Scientist: This site on a bacterial NADPH-dependent oxidoreductase mixes charged side chains, hydrophobic ones and backbone groups across helices, loops and a strand. How does a nanobody make up for the water it displaces from such a surface?

The target is: MITIIAGTNRPDANSRKVAHSLLRFYENAGKQAQILDLADLPQEIFLPESYGEKPAGFQPFADSVLASSGLHVVTPEYNGGFPGILKYFIDMLPFPESFEDRPVAFTGVAAGMFGALRPVEQLQQIFAYRNAHIYPSRVFIMKVNDVLNDAGELDDAEIAGRLKEQSEGFAAFVAQLNKK

The starting nanobody is: QVQLQESGGGLVQAGGSLRLSCAASGGTLSINIMGWFRQAPGKEREFVAASSWNIGATYYADSVRGRFTISRDNAKNTVYLEMNSLKPEDTAVYYCAASYGVYSDQNIDRRFDFWGQGTQVTVSS

A model of the two together, with the target as the first chain:
Amino acid sequence: MITIIAGTNRPDANSRKVAHSLLRFYENAGKQAQILDLADLPQEIFLPESYGEKPAGFQPFADSVLASSGLHVVTPEYNGGFPGILKYFIDMLPFPESFEDRPVAFTGVAAGMFGALRPVEQLQQIFAYRNAHIYPSRVFIMKVNDVLNDAGELDDAEIAGRLKEQSEGFAAFVAQLNKK
Amino acid sequence: QVQLQESGGGLVQAGGSLRLSCAASGGTLSINIMGWFRQAPGKEREFVAASSWNIGATYYADSVRGRFTISRDNAKNTVYLEMNSLKPEDTAVYYCAASYGVYSDQNIDRRFDFWGQGTQVTVSS
């Protein structure tokens, strides 16, 4: 199971639309995937006491990460970084088992010209610090509103091809690491 | 794309029973949850029941708990809704829904990715 993390809680986010495209690429490659949308996290996770005792509604999200053979993080760029909700989610996951030896891939999504380059590099540092296996091939989707159609599907063959190649390569990377 | 096909709707007398079926096809490898919603005339669509693959649980709206039973056949990617002790208030179009998403019992009624066309259930007094 590949868990695709839609890395924002913003309504109608382009990151969620891209996450659905990735899921189709994984499924077409015969790899089971799921979407973990940060908009679905329980509001109680933000209470100070949740550091010590996670709300019951958080457990399925934590379990999904723990059961994942690999993570594919899709992030926008907010204020030169990744969204605060994504960092908070990372901080709330079980340590060390959520990250250690877990393969992770990254896709950036932005309206601007850099495709969320900065957030992706920041996240790579965080996951590498936590001993994750960083898949090196990243995709940066620039001017995302120009490459999604009205149905929220990718309408640019070059971008779709890069995501297809990334997902197939990551699925193979995950399979190779899990043989050990 | 995932396609959902409902069947089993119809006309039934109050106190009667009916069984709805929903078969999923096309891209079903990653479906984590299937369920039922309903919409009565002039009302908003409301959650009825769902069965989750990823947490192995079933969920029911309070209005149907104890009368309706959701079940599934994983080999056929099919979910069933057994509706017993039917009331005129259960009259609605029943929609099958499915999703790739991760859900908790606190947000099971929020967003589903795929929807069937609906099947009419009419309960006469």

Colleague: We can compare each variant with the reference, the best design so far. Every structure and outcome here is a computed prediction, not a laboratory measurement. Numbering runs sequentially along each chain, with no antibody scheme.

Scientist: Would the L29V+D113L variant bind less well than the starting design?

Colleague: Yes, it is predicted to bind far less well. In the reference, binder Leu29 in CDR1 lies against target Glu27, Gly30, Lys31 and Gln32, while binder Asp113 in CDR3 meets target His20. The variant has no reliable placement. Shortening the leucine or removing the charge could be responsible, but the effects cannot be separated.

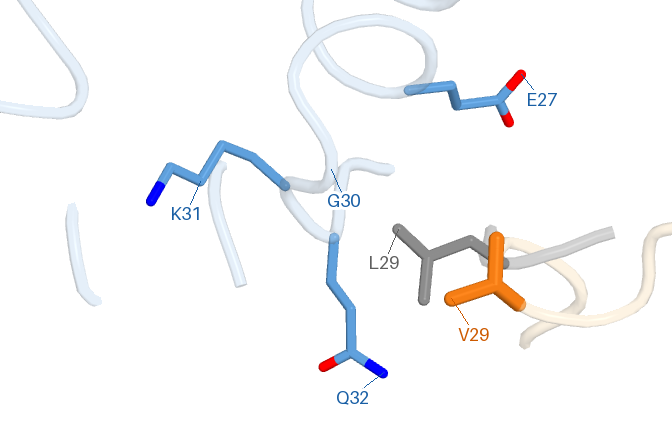
L29V beside target Glu27, Gly30, Lys31 and Gln32, with the old side chain gray, the new one orange and target residues blue. In every panel, a dashed line is a polar contact in that particular model; some don't hold up in repeat predictions, and the text doesn't count them.

Scientist: Tell me what V102Q does to affinity.

Colleague: It lowers predicted affinity sharply. Binder Val102 in CDR3 nestles among target Gln34, Leu36, Pro60, Phe61 and Ser64, and pairs its backbone with target Ile35. With glutamine, no convincing complex emerges. A longer, polar side chain probably fits this partly hydrophobic patch poorly.

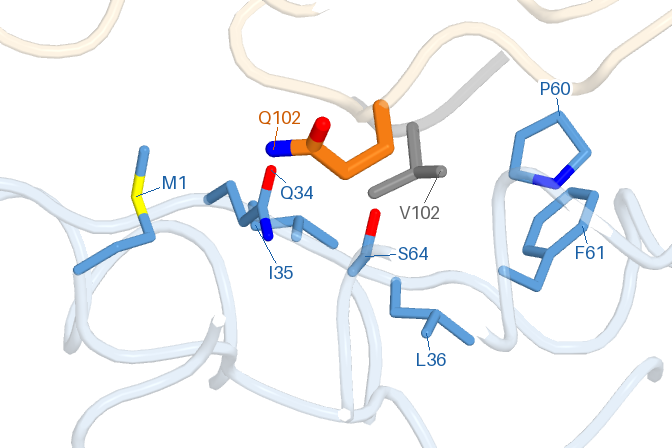
V102Q laid onto the earlier design's pose, near target Gln34, Ile35, Leu36 and Phe61.

Scientist: What happens to binding when the binder carries Q106K?

Colleague: Predicted binding stays about level, so the reference stands. Binder Gln106 in CDR3 only grazes target Pro42 and Gly57, and lysine finds no lasting partner, so there seems little to lose. Binder Asn54 gains a hydrogen bond to target Ser64, without evident benefit.

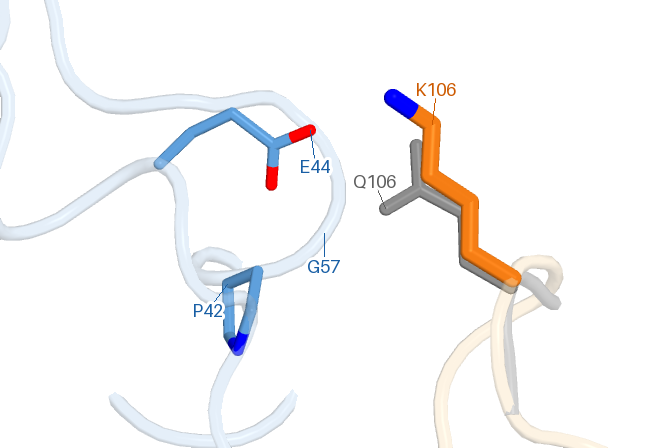
Q106K with target Pro42, Glu44 and Gly57.

Scientist: Would R111Y bind less well than the reference?

Colleague: Yes, far less well in the prediction. Binder Arg111 in CDR3 sits near target Arg16, so removing its charge might seem helpful, yet the tyrosine variant has no dependable pose. Target Asp37 and Asp40 are also nearby and may favor a positive side chain over an aromatic ring.

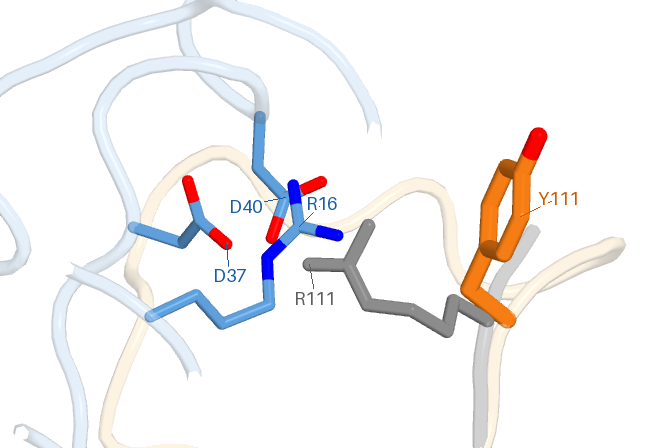
R111Y laid onto the earlier design's pose, with target Arg16, Asp37 and Asp40.

Scientist: Tell me what G27R+G101Y does to affinity.

Colleague: It raises predicted affinity, and this variant becomes the reference. Both binder glycines hardly reach the target. In CDR1, the new Arg27 forms a salt bridge with target Glu27 and hydrogen bonds to target Asn28 and the Arg24 backbone. In CDR3, Tyr101 rests against target Arg16, His20, Ile35 and Asp37, hydrogen bonding to His20. Binder Thr28 loses its backbone bond to target Glu27, and binder Val102 loses target Pro60. The added contacts plausibly outweigh those losses, though neither swap can be credited alone.

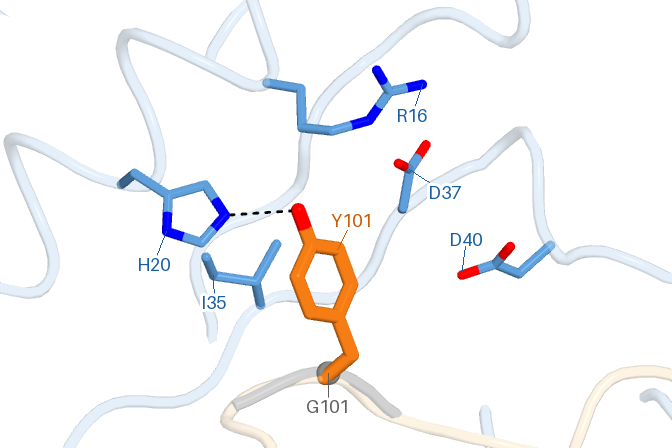
G101Y with target Arg16, His20, Ile35 and Asp37.

Scientist: What happens to binding with R111K?

Colleague: Binding is expected to improve, and the swap is kept. In the reference, binder Arg111 now bridges to target Asp37 and Asp40 while remaining near target Arg16. Lysine holds no consistent contact here. Binder Ser104 shifts from target Gly57 to Asp40, and binder Asn107 loses its bond to that aspartate's backbone. Lysine may ease repulsion while keeping a positive charge near the acids, but the contacts don't clearly explain the gain.

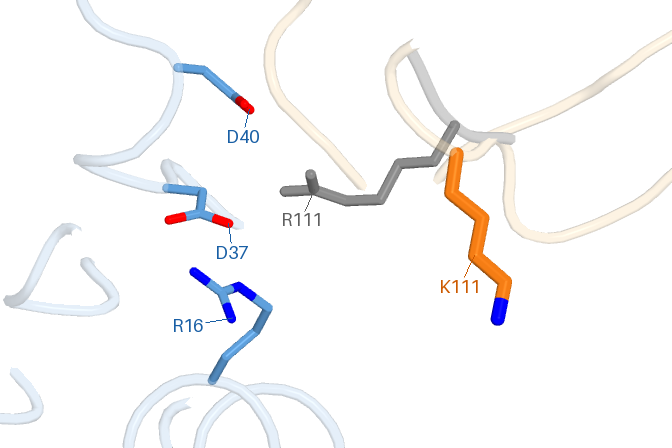
R111K with target Arg16, Asp37 and Asp40.

Scientist: Would N107R bind less well than this reference?

Colleague: Yes, its modelled binding is weaker, so it is dropped. Binder Asn107 in CDR3 only brushes target Asp40, whereas arginine makes a salt bridge with it. That apparent gain leaves the decline unexplained. In general, a surface salt bridge need not repay the cost of desolvating and ordering its partners.

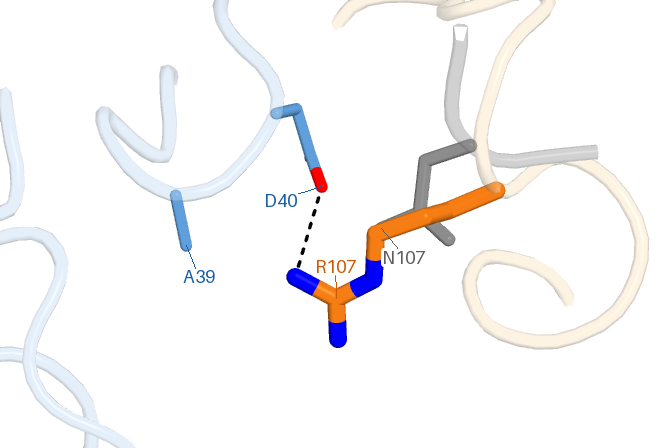
N107R with target Ala39 and Asp40.

Scientist: Tell me what Y101R does to affinity.

Colleague: It lowers computed affinity, so tyrosine stays. Binder Tyr101 hydrogen bonds to target His20 and lies against His20, Ile35 and Asp37. Arginine merely skims target Ile35, Asp37 and Asp40, and contacts shift elsewhere. The ring's shape and hydrogen bonding seem to suit this spot better than a charge complementary to the acids.

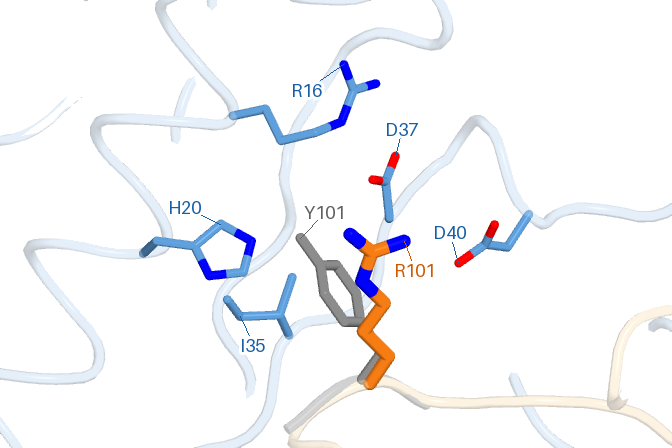
Y101R with target His20, Ile35, Asp37 and Asp40.

Scientist: What happens when the binder carries R110Y?

Colleague: Predicted binding deteriorates greatly, and the reference is unchanged. Binder Arg110 in CDR3 has no persistent target contact, yet the tyrosine variant cannot be placed with confidence. The contacts offer no explanation; an effect on loop shape or overall charge is possible.

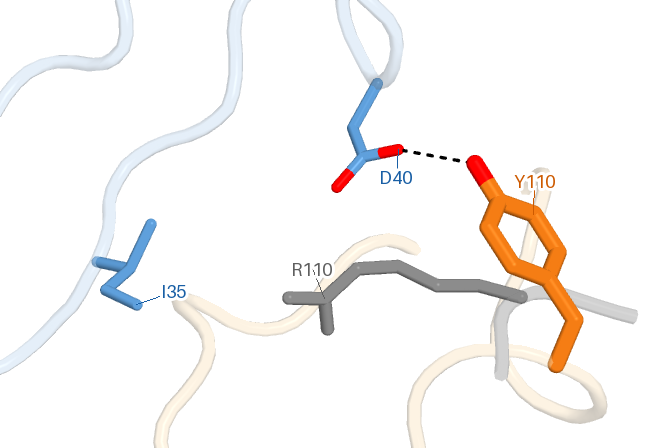
R110Y with target Ile35 and Asp40.

Scientist: Would Y100N+Y103L bind less well than the reference?

Colleague: No, it is predicted to bind better, and both CDR3 swaps carry forward. Binder Asn100 keeps the tyrosine's contact with target Leu23 and its backbone pairing with target Ile35. Binder position 103 stays marginal, grazing target Pro60 and Phe61 as tyrosine, and Asp40 and Pro60 as leucine. Binder Leu29 loses a backbone bond to target Gln32, and binder Ser104 leaves target Asp40. The rings appear dispensable, but the contacts show neither why the pair helps nor which swap matters.

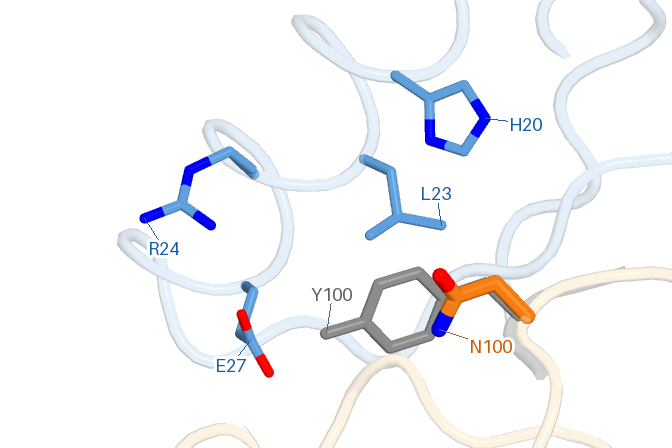
Y100N with target His20, Leu23, Arg24 and Glu27.

Scientist: Tell me what Q106H does to affinity.

Colleague: It leaves predicted affinity about unchanged, so glutamine remains. Binder Gln106 lightly touches target Pro42 and Glu44, while histidine settles against Pro42 and hydrogen bonds to the target's Asp40 backbone. These contacts may simply replace comparable ones with water.

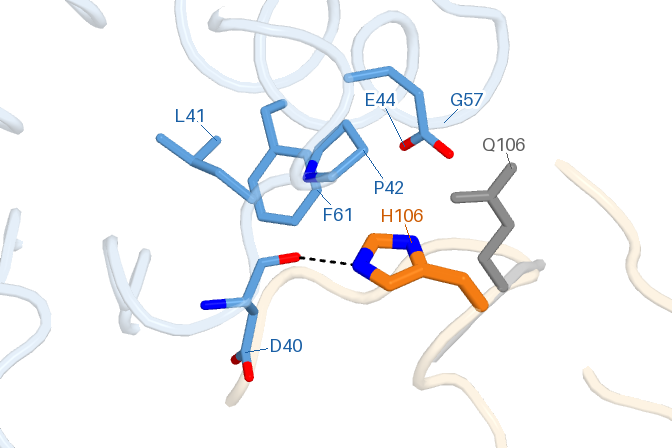
Q106H with target Asp40, Pro42 and Glu44.

Scientist: What happens to binding with N54H?

Colleague: It is expected to stay roughly level, and the swap is not kept. Binder Asn54 in CDR2 touches target Met1. Histidine also reaches target Gln34, Ser64 and Ala67, hydrogen bonding to Gln34 and the Ala67 backbone. Burying polar groups may cost about as much as those bonds return.

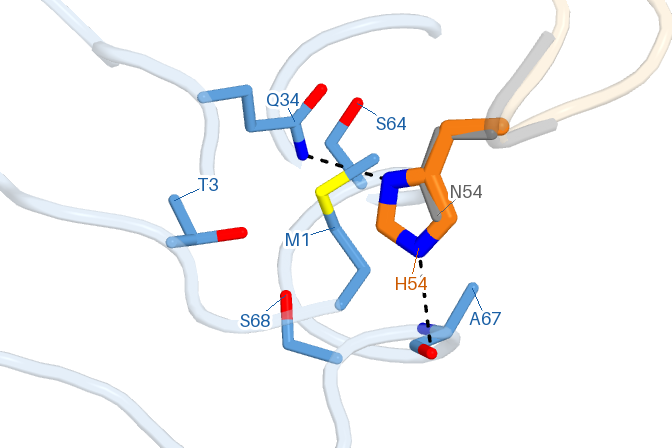
N54H with target Met1, Gln34, Ser64 and Ala67.

Scientist: Would S104M bind less well than the reference?

Colleague: Yes, modelled binding is much weaker, so serine stays. Binder Ser104 in CDR3 sits against target Gly57, and the methionine variant has no trustworthy bound arrangement. The longer side chain may crowd the target or disturb the loop.

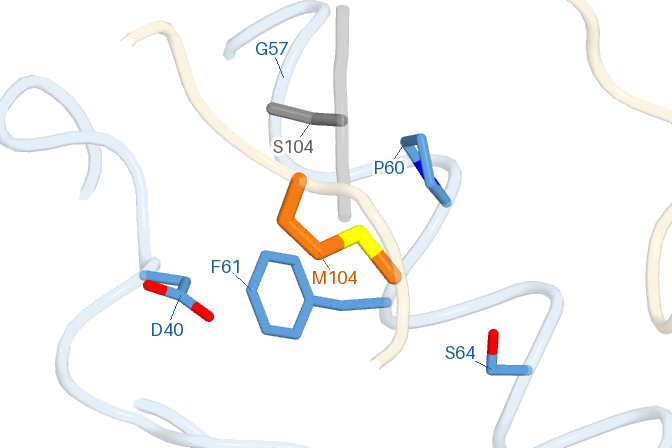
S104M with target Asp40, Gly57, Pro60 and Phe61.

Scientist: Tell me what L29F does to affinity.

Colleague: It lowers predicted affinity, and leucine is retained. Binder Leu29 here lies against target Glu27 and Gly30, and phenylalanine extends that to Lys31 and Gln32. Wider contact doesn't explain a loss, though a rigid ring might fit this target loop less comfortably.

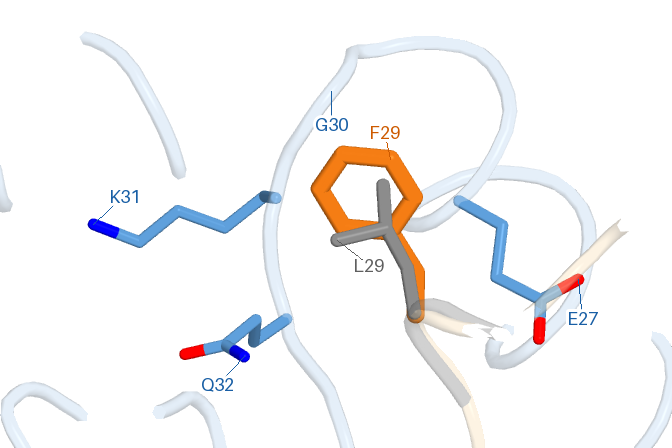
L29F with target Glu27, Gly30, Lys31 and Gln32.

Scientist: What happens when the binder carries N32S?

Colleague: Predicted binding improves, making this the reference. Binder Ser32 in CDR1 touches and hydrogen bonds to target Gln34, just as asparagine does. Elsewhere, binder Thr28 regains its backbone bond to target Glu27, binder Leu29 pairs its backbone with target Ala33, and binder Gln106 hydrogen bonds to target Glu44. The shorter side chain may let CDR1 settle closer.

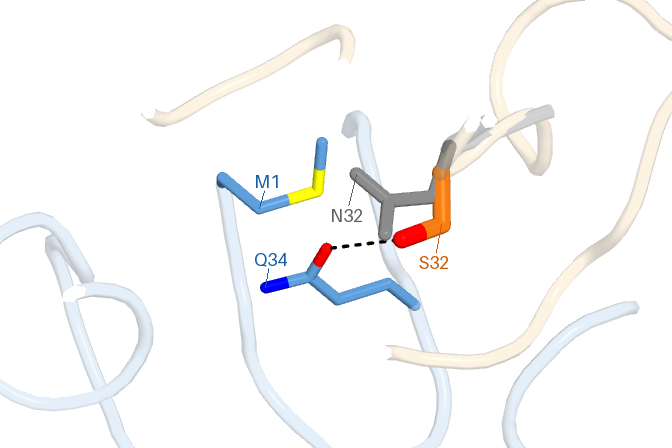
N32S with target Met1 and Gln34.

Scientist: Which design is best overall?

Colleague: The one carrying G27R+N32S+Y100N+G101Y+Y103L+R111K. It is predicted to bind far better than the start, with a confidently modelled interface.

Its sequence is: QVQLQESGGGLVQAGGSLRLSCAASGRTLSISIMGWFRQAPGKEREFVAASSWNIGATYYADSVRGRFTISRDNAKNTVYLEMNSLKPEDTAVYYCAASNYVLSDQNIDRKFDFWGQGTQVTVSS

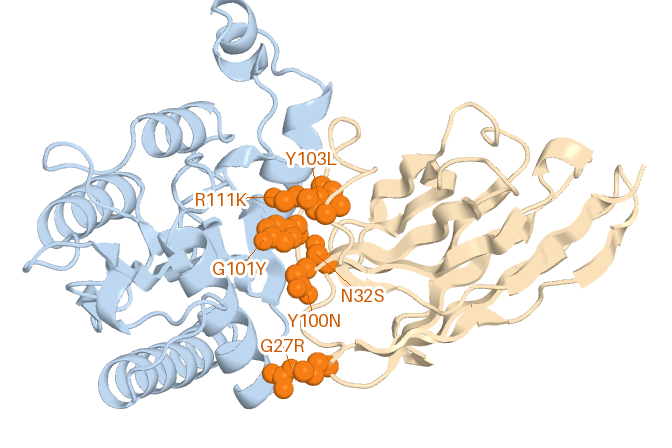
The whole final complex, with the target pale blue, the binder pale orange and side chains that differ from the start as orange spheres.

Scientist: So what does this target want from a binder?

Colleague: The predictions favor backbone pairing along the target's strand, with binder Leu29 meeting target Ala33, and binder Asn100 and Val102 meeting target Ile35. Around that, they favor a compact hydrophobic side chain at binder position 102 against target Leu36 and Phe61, tyrosine at 101 beside target His20, leucine at 29, and small serines at 32 and 104.

Positive charge is favored selectively. Binder Arg27 pairs with target Glu27, although its contribution is never isolated. Lysine is preferred at binder position 111, and in the final model it bridges to target Asp37 and Asp40 despite nearby Arg16.

On the binder, the predictions argue against glutamine at 102, methionine at 104, phenylalanine at 29, arginine at 101 or 107, and tyrosine at 110 or 111. Positions 54 and 106 tolerate the swaps tried, but extra contacts there bring no predicted gain.